Minibinder variants against a Methylobacterium DUF6894 protein

A protein surface that mixes greasy side chains with charged and polar ones poses a double problem: a binder has to cover the nonpolar parts without stranding polar groups away from water. The target here, a DUF6894 domain-containing protein from Methylobacterium, presented such a mixture to a 92-residue minibinder. All structures and binding effects described below were computed, not measured in a laboratory.

Target sequence: MPTRLYRFHCTDGHDLVVDLRGRRVPTLALVRLHAERVALELMLHGTRLDWSAWHVEVYDADGWSVMTKAFTDVRYDRRVAHDGGDAPWR

Starting binder sequence: MSLFDTGWREGSLIGVRLRKTIRYRLKDGSVAVVKIYEYREDGESRYLVLVTHRKVMVELQLEPDEEPREAARNILRDVFGIDPDEAEVEEE

In silico complex, binder last:
């Protein structure tokens, strides 16, 4: 299946978490899932930061913005946090 | 120190700290935005330049001997076709 390279940068408009290598993904549906995974990973590994202004900005290999996903739109529940010590996105 | 200070890293994701924003207002009224970020690698400061114009964003991780402002100006010329010397410049 053909895949395309996307970069998943996270920002609150001031601070930035840059995705240095990106990820090859075959569909936009999977791009959305990986954006949600990145947001969850940051929220679970971050300190007690206020994530309410944060979002994932996804760019294709040519630099075009393809989607934005607010961290507040990402579902989080207790099962995700406790499932065998691994995040459900892995 | 917050997890987004220089040096934070998780897989391919790295926290970077904004050091400078430079806005280039073009004759057509659009604005190209240059942001220069710092991060830590092996105990040394490294720089990342982001240039955004008309929803296209180009990033460049700089070599230690590259100067961020000149790298940004080269991206404007070579990638965006923008002459930074003909734009109105505002630094923040």
């Amino acid at each position: 299946m053909p895949t395309r390279l996307y970069r998943f940068h996270c920002t609150d408009g001031h601070d930035l978490v840059v995705d240095l290598r990106g990820r090859r993904v075959p569909t936009l549906a999977l791009v959305r899932l990986h954006a949600e995974r990145v947001a969850l990973e940051l929220m679970l590994h971050g300190t007690r930061l206020d994530w309410s202004a944060w979002h994932v900005e996804v760019y294709d290999a040519d630099g075009w913005s393809v989607m934005t996903k607010a961290f507040t739109d990402v579902r989080y529940d207790r099962r995700v946090a406790h499932d065998g010590g691994d995040a459900p996105w892995r | 120190m917050s997890l987004f200070d220089t040096g934070w890293r998780e897989g391919s994701l790295i926290g970077v700290r904004l050091r400078k924003t430079i806005r280039y207002r073009l004759k057509d009224g659009s604005v190209a935005v240059v942001k220069i970020y710092e991060y830590r690698e092996d105990g040394e400061s490294r720089y990342l330049v982001l240039v955004t114009h008309r929803k296209v964003m180009v990033e460049l991780q700089l070599e230690p001997d590259e100067e961020p402002r000149e790298a940004a100006r080269n991206i404007l010329r070579d990638v965006f076709g923008i002459d930074p010397d003909e734009a109105e410049v505002e630094e923040e």

Each mutant carried one substitution in the binder and was compared with the running best on which it was made. At first this was the starting design, for which no bound arrangement could be predicted reliably.

1. With Ile14Val in place, the target was predicted to be engaged about as well as by the running best. In the mutant's model, Val14 in the binder's first strand made a backbone hydrogen bond with target Val18 and rested against target Leu20. The start offered no dependable contacts for comparison, and Ile14 was kept.

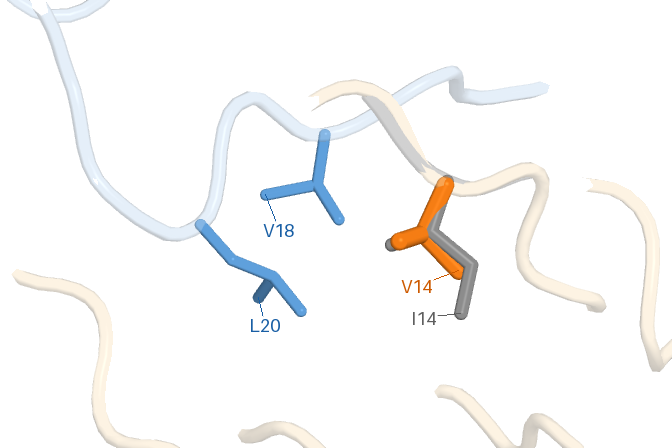
Ile14Val with target Val18 and Leu20, showing the old side chain in gray, the new one in orange and target residues in blue. Here and below, any dashes link polar atoms that lie close in one sampled model; some don't hold up in repeat predictions, and the text doesn't count them.

2. In the Leu13Pro variant, predicted recognition of the target was poorer than in the running best. Neither design could be placed on the target with confidence, so contacts could not explain the drop. Proline lacks a backbone NH and generally disrupts strands, which may have mattered at this first-strand position. The substitution was dropped.

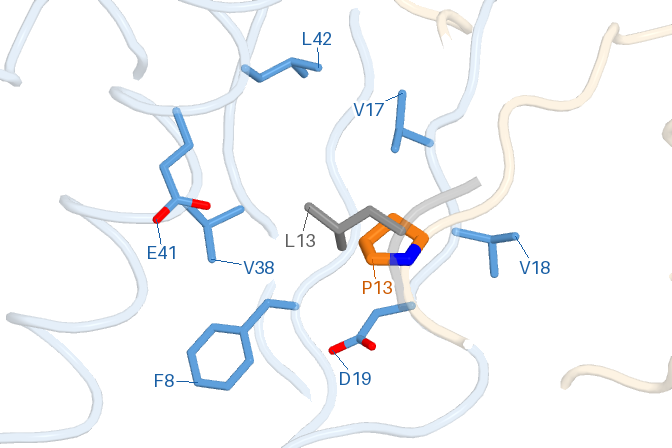
Leu13Pro with nearby target residues, including Val17, Asp19 and Val38.

3. Gly15Ala made predicted binding far stronger. The binder now took up a defined position on the target, although Ala15, in the first strand, only grazed target Leu16 and Val17. So little contact seemed unlikely to account for so large a gain. More plausibly, replacing flexible glycine steadied the strand in a shape suited to pairing with the target. This mutant became the running best.

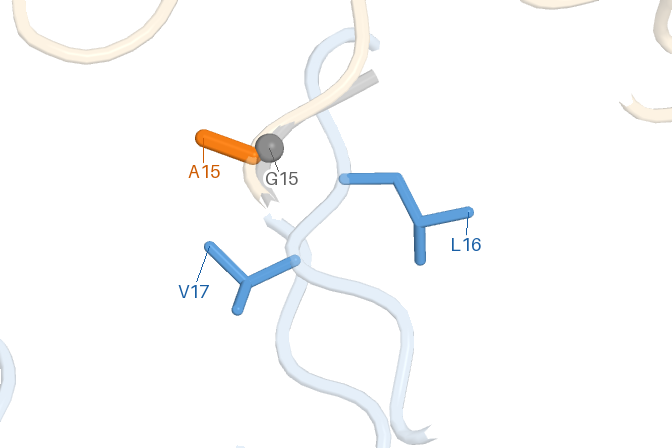
Gly15Ala with target Leu16 and Val17.

4. With Ser12Lys, the computed affinity of the binder for the target fell. Ser12, in a binder loop, had hydrogen-bonded to target Asp19 and lain against target Arg21. Lysine kept the Arg21 contact and a backbone bond with target Leu20, and added packing and a hydrogen bond at target Gly22. However, it lost the Asp19 bond and brought positive charge near target Arg23, a repulsion that may have outweighed the additions. Ser12 stayed.

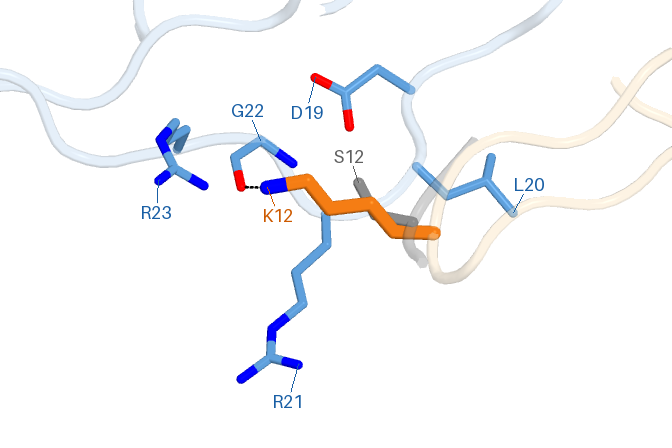
Ser12Lys with target Asp19, Leu20, Arg21, Gly22 and Arg23.

5. With Tyr37Trp in place, modelled engagement of the target was far worse than for the running best. Both rings, on the binder's second strand, touched target Leu16, and the differences lay elsewhere. Binder Phe4 lost its contacts with target Asp15, Val17 and Trp54, while binder Leu3 picked up Trp54 and binder Trp8 picked up Val17. The larger indole may have displaced the binder's N-terminal segment. Tyr37 was retained.

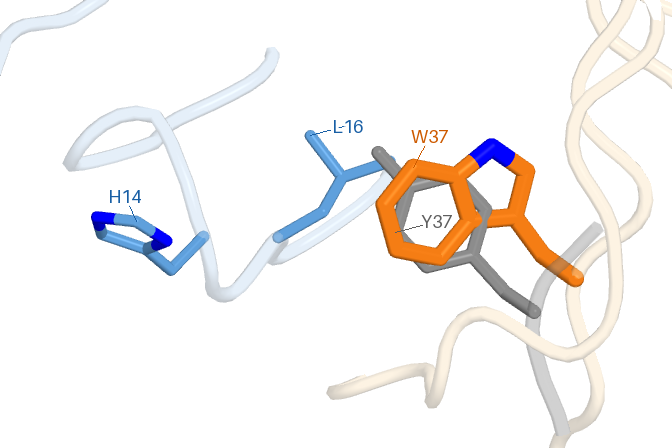
Tyr37Trp with target His14 and Leu16.

6. In the Leu13Phe variant, predicted recognition of the target improved over the running best. Leucine had contacted target Val17 and Asp19 from the first strand, and phenylalanine kept both while reaching target Val38 and Trp89. Binder Trp8 and Glu10 also met Trp89, and Glu10 no longer sat near the like charge of target Glu41. Fuller nonpolar packing probably outweighed the losses, which included the bond from binder Ser12 to target Asp19. Phe13 was carried forward.

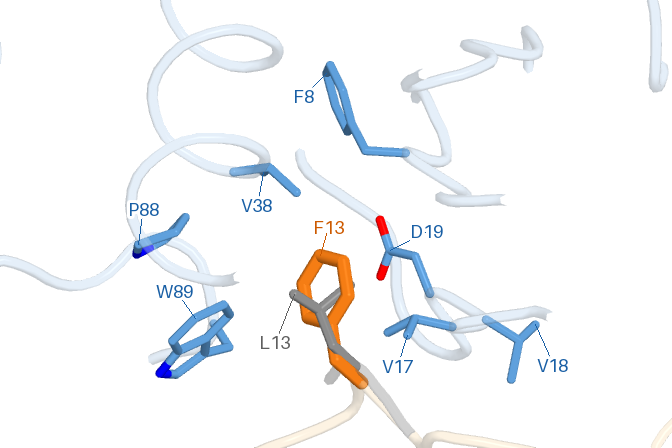
Leu13Phe with surrounding target residues, including Val17, Asp19, Val38 and Trp89.

7. Ser12Gly made computed binding stronger. Glycine preserved the backbone bond with target Leu20 but gave up serine's packing against target Leu20 and Arg21 and its hydrogen bond to the Arg21 backbone. In exchange, the backbone of binder Gly11 bonded to Arg21, and binder Glu10 bonded to target His45. Glycine's conformational freedom apparently let the loop settle more favorably. This mutant became the running best.

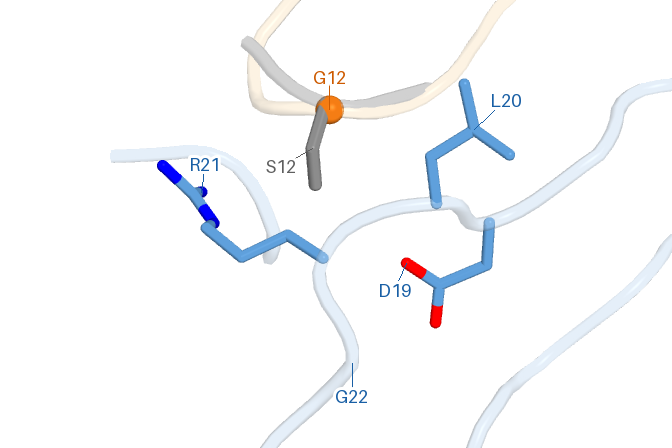
Ser12Gly with target Asp19, Leu20, Arg21 and Gly22.

8. With Glu10Tyr, predicted affinity fell. The loop glutamate had hydrogen-bonded to target His45 and Trp89 and leaned on the latter, whereas tyrosine merely brushed target Glu41 and His45. Binder Leu3 and Trp8 also lost touch with His45, and binder Phe4 with target Val17. The carboxylate seemed to anchor this region in a way the bulky phenol could not, and Glu10 was kept.

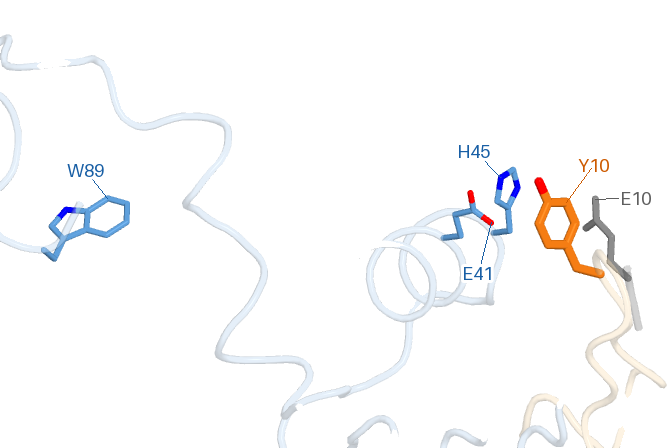
Glu10Tyr with target Glu41, His45 and Trp89.

9. With Met57Arg in place, the target was predicted to be engaged less well than by the running best. Like methionine, arginine on the fourth strand lay against target His9 and Tyr59 and made a backbone bond with target Gly63. It even added a salt bridge to target Glu57, and binder Arg17 gained one to target Asp15. However, binder Leu3 came away from target His45, and binder Phe4 from target Asp15 and Val17. These losses, or the cost of partly burying a charge, may have cancelled more than was gained. Met57 stayed.

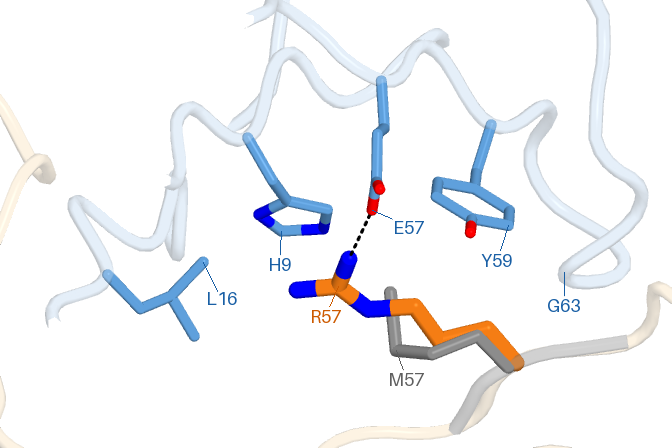
Met57Arg with target His9, Leu16, Glu57, Tyr59 and Gly63.

10. In the Lys55Arg variant, modelled recognition of the target was about equal to that of the running best. Either residue at this loop position made a backbone hydrogen bond with target Ser65. Because that bond did not involve the side chain, exchanging one positive group for another presumably mattered little. The substitution was not adopted.

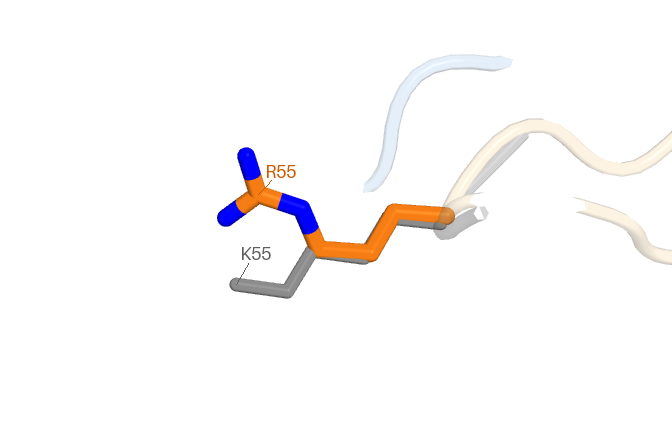
Lys55Arg, with no target residue near enough to be drawn.

11. Tyr37Met made predicted binding weaker. Methionine still touched target Leu16, but binder Phe4 lost target Asp15 and Val17, and binder Leu3 lost target His45. Gains elsewhere, including a salt bridge from binder Arg17 to Asp15, did not compensate. Since both a larger ring and a flexible chain had dislodged Phe4, tyrosine's particular shape probably helped organize the surrounding interface. It was kept.

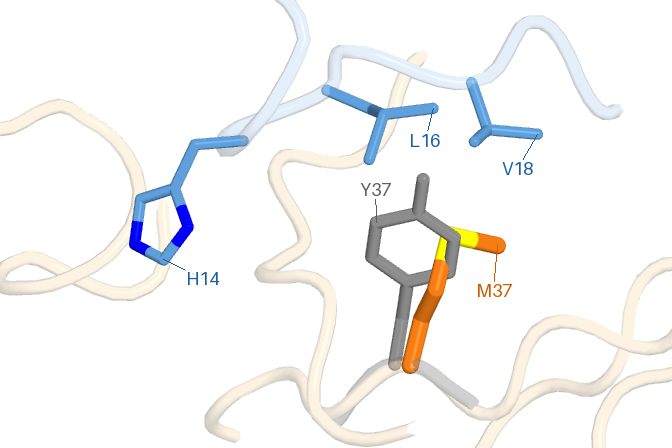
Tyr37Met with target His14, Leu16 and Val18.

12. With Gln61Val, computed affinity stayed roughly where it was. Both the polar glutamine and the smaller, nonpolar valine rested on target Leu20 from the binder's fourth strand, suggesting that this contact did not depend on the amide. The running best was unchanged.

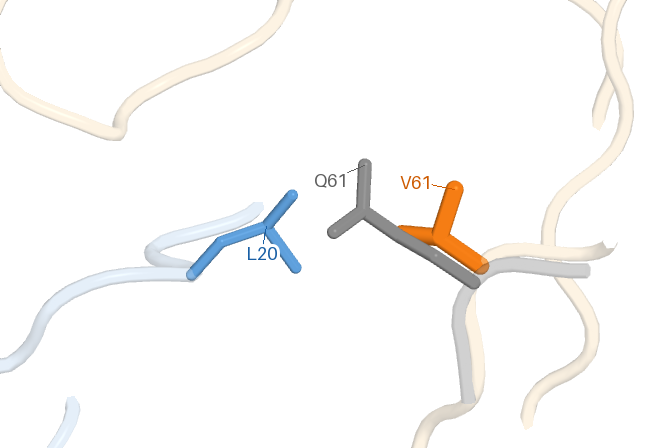
Gln61Val with target Leu20.

13. With Leu50Tyr in place, the target was expected to be engaged about as well as by the running best. Leucine on the third strand had hardly reached target Leu16, while tyrosine packed against both Leu16 and target His9. Binder Tyr37 gained a hydrogen bond to the backbone of target His14, but binder Val56 lost contact with target Gly63. The added bulk brought no net benefit and was not carried forward.

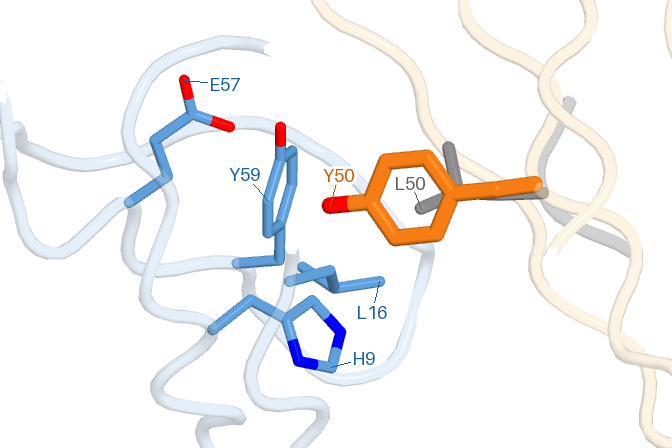
Leu50Tyr with target His9, Leu16, Glu57 and Tyr59.

14. In the Ile14Arg variant, predicted recognition roughly matched that of the running best. Arginine gave up isoleucine's contact with target Leu20 but retained the backbone bond with target Val18. Together with the valine mutant, this suggested that the main chain mattered more here than the side chain. Ile14 remained.

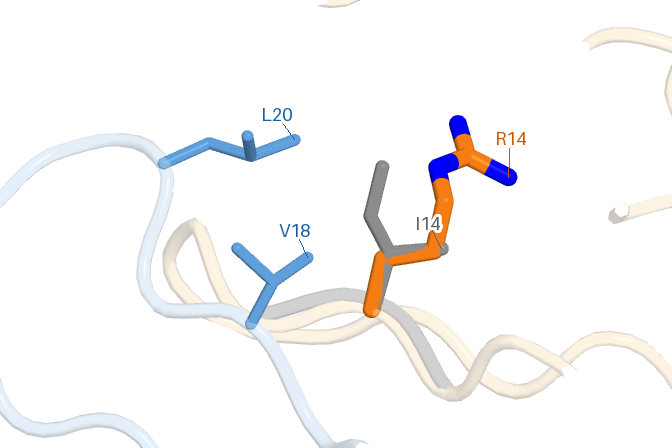
Ile14Arg with target Val18 and Leu20.

15. Leu50Thr made modelled binding stronger. Leucine's glancing contact with target Leu16 disappeared, and threonine made no persistent contact of its own. Binder Arg17 gained a salt bridge with target Asp15 and binder Leu3 left target His45, but both shifts had also occurred in poorer mutants, so the contacts did not explain the gain. Threonine's preference for strands may have steadied the binder's sheet. This mutant became the running best.

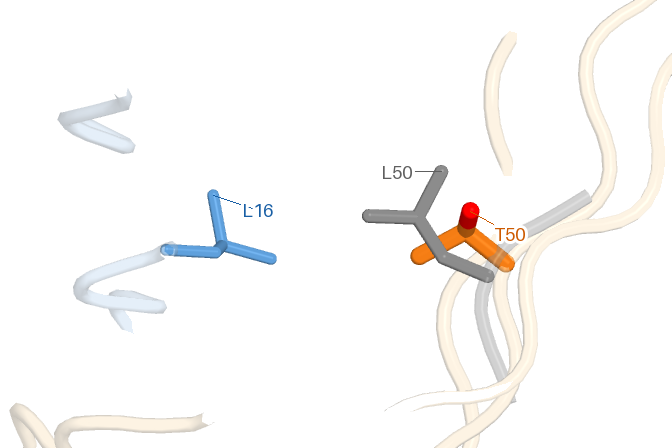
Leu50Thr with target Leu16.

16. With Met57His, predicted affinity stayed about where it was. Histidine kept the contact with target Tyr59 and the backbone bond with target Gly63, while losing methionine's contact with target His9. That contact therefore appeared dispensable, at least with histidine here. Met57 was retained.

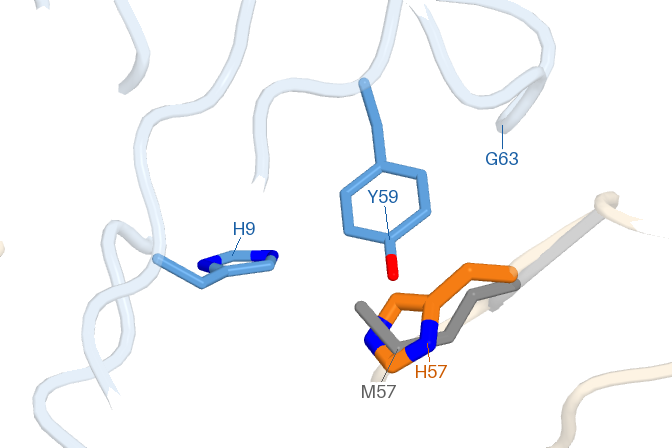
Met57His with target His9, Tyr59 and Gly63.

17. With Gly12Ile in place, computed engagement of the target was worse than for the running best. Isoleucine maintained the backbone bond with target Leu20 and added packing against target Arg21, while binder Trp8 reached target Glu41. However, the backbone of binder Gly11 lost its bond to Arg21. The branched side chain probably restricted the loop shape that glycine had allowed, and the substitution was discarded.

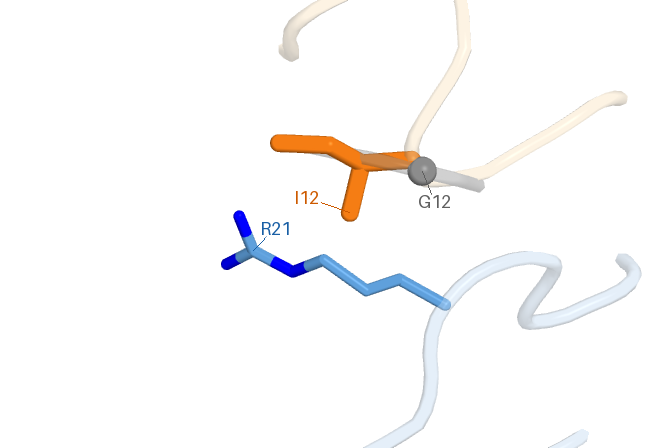
Gly12Ile with target Arg21.

The best design overall was mutant 15, which carried Ser12Gly+Leu13Phe+Gly15Ala+Leu50Thr. It was predicted to bind far better than the start, through a confidently modelled interface.

Final binder sequence: MSLFDTGWREGGFIAVRLRKTIRYRLKDGSVAVVKIYEYREDGESRYLVTVTHRKVMVELQLEPDEEPREAARNILRDVFGIDPDEAEVEEE

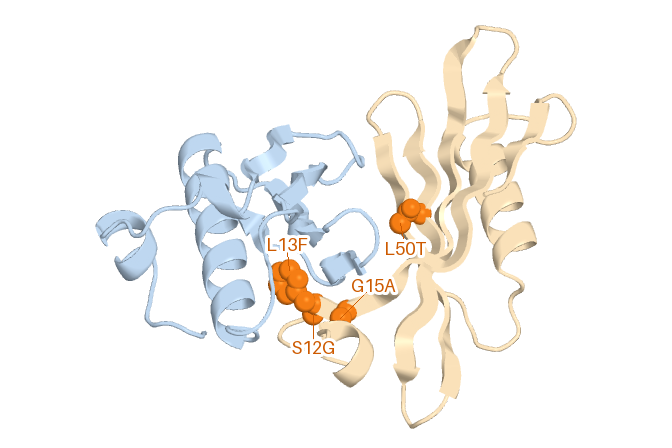
The whole final complex, with the target in pale blue, the binder in pale orange and side chains that differ from the start as orange spheres.

The predictions favored a binder that paired with the target's backbone. Binder Gly12, Ile14, Val16 and Leu18 bonded to target Leu20, Val18, Leu16 and His14, respectively, while binder Lys55 and Met57 bonded to target Ser65 and Gly63. Aromatic side chains covered nonpolar surface, with binder Phe13 on target Val17 and Val38, binder Trp8 on target Val17, Leu42 and His45, and binder Tyr37 on target Leu16. Binder Glu10 hydrogen-bonded to target His45, and binder Arg17 and Glu59 formed salt bridges with target Asp15 and Arg7.

Among the binder residues tried, the models preferred alanine to glycine at strand position 15, glycine at loop position 12, phenylalanine at 13, glutamate at 10, tyrosine at 37 and the small, strand-forming threonine at 50. Position 57 accepted methionine or histidine, and positions 14, 55 and 61 tolerated the substitutions tested. The predictions disfavored proline at 13, bulky or positive side chains at 12, tyrosine at 10, tryptophan or methionine at 37, and arginine at 57, even where these added contacts of their own.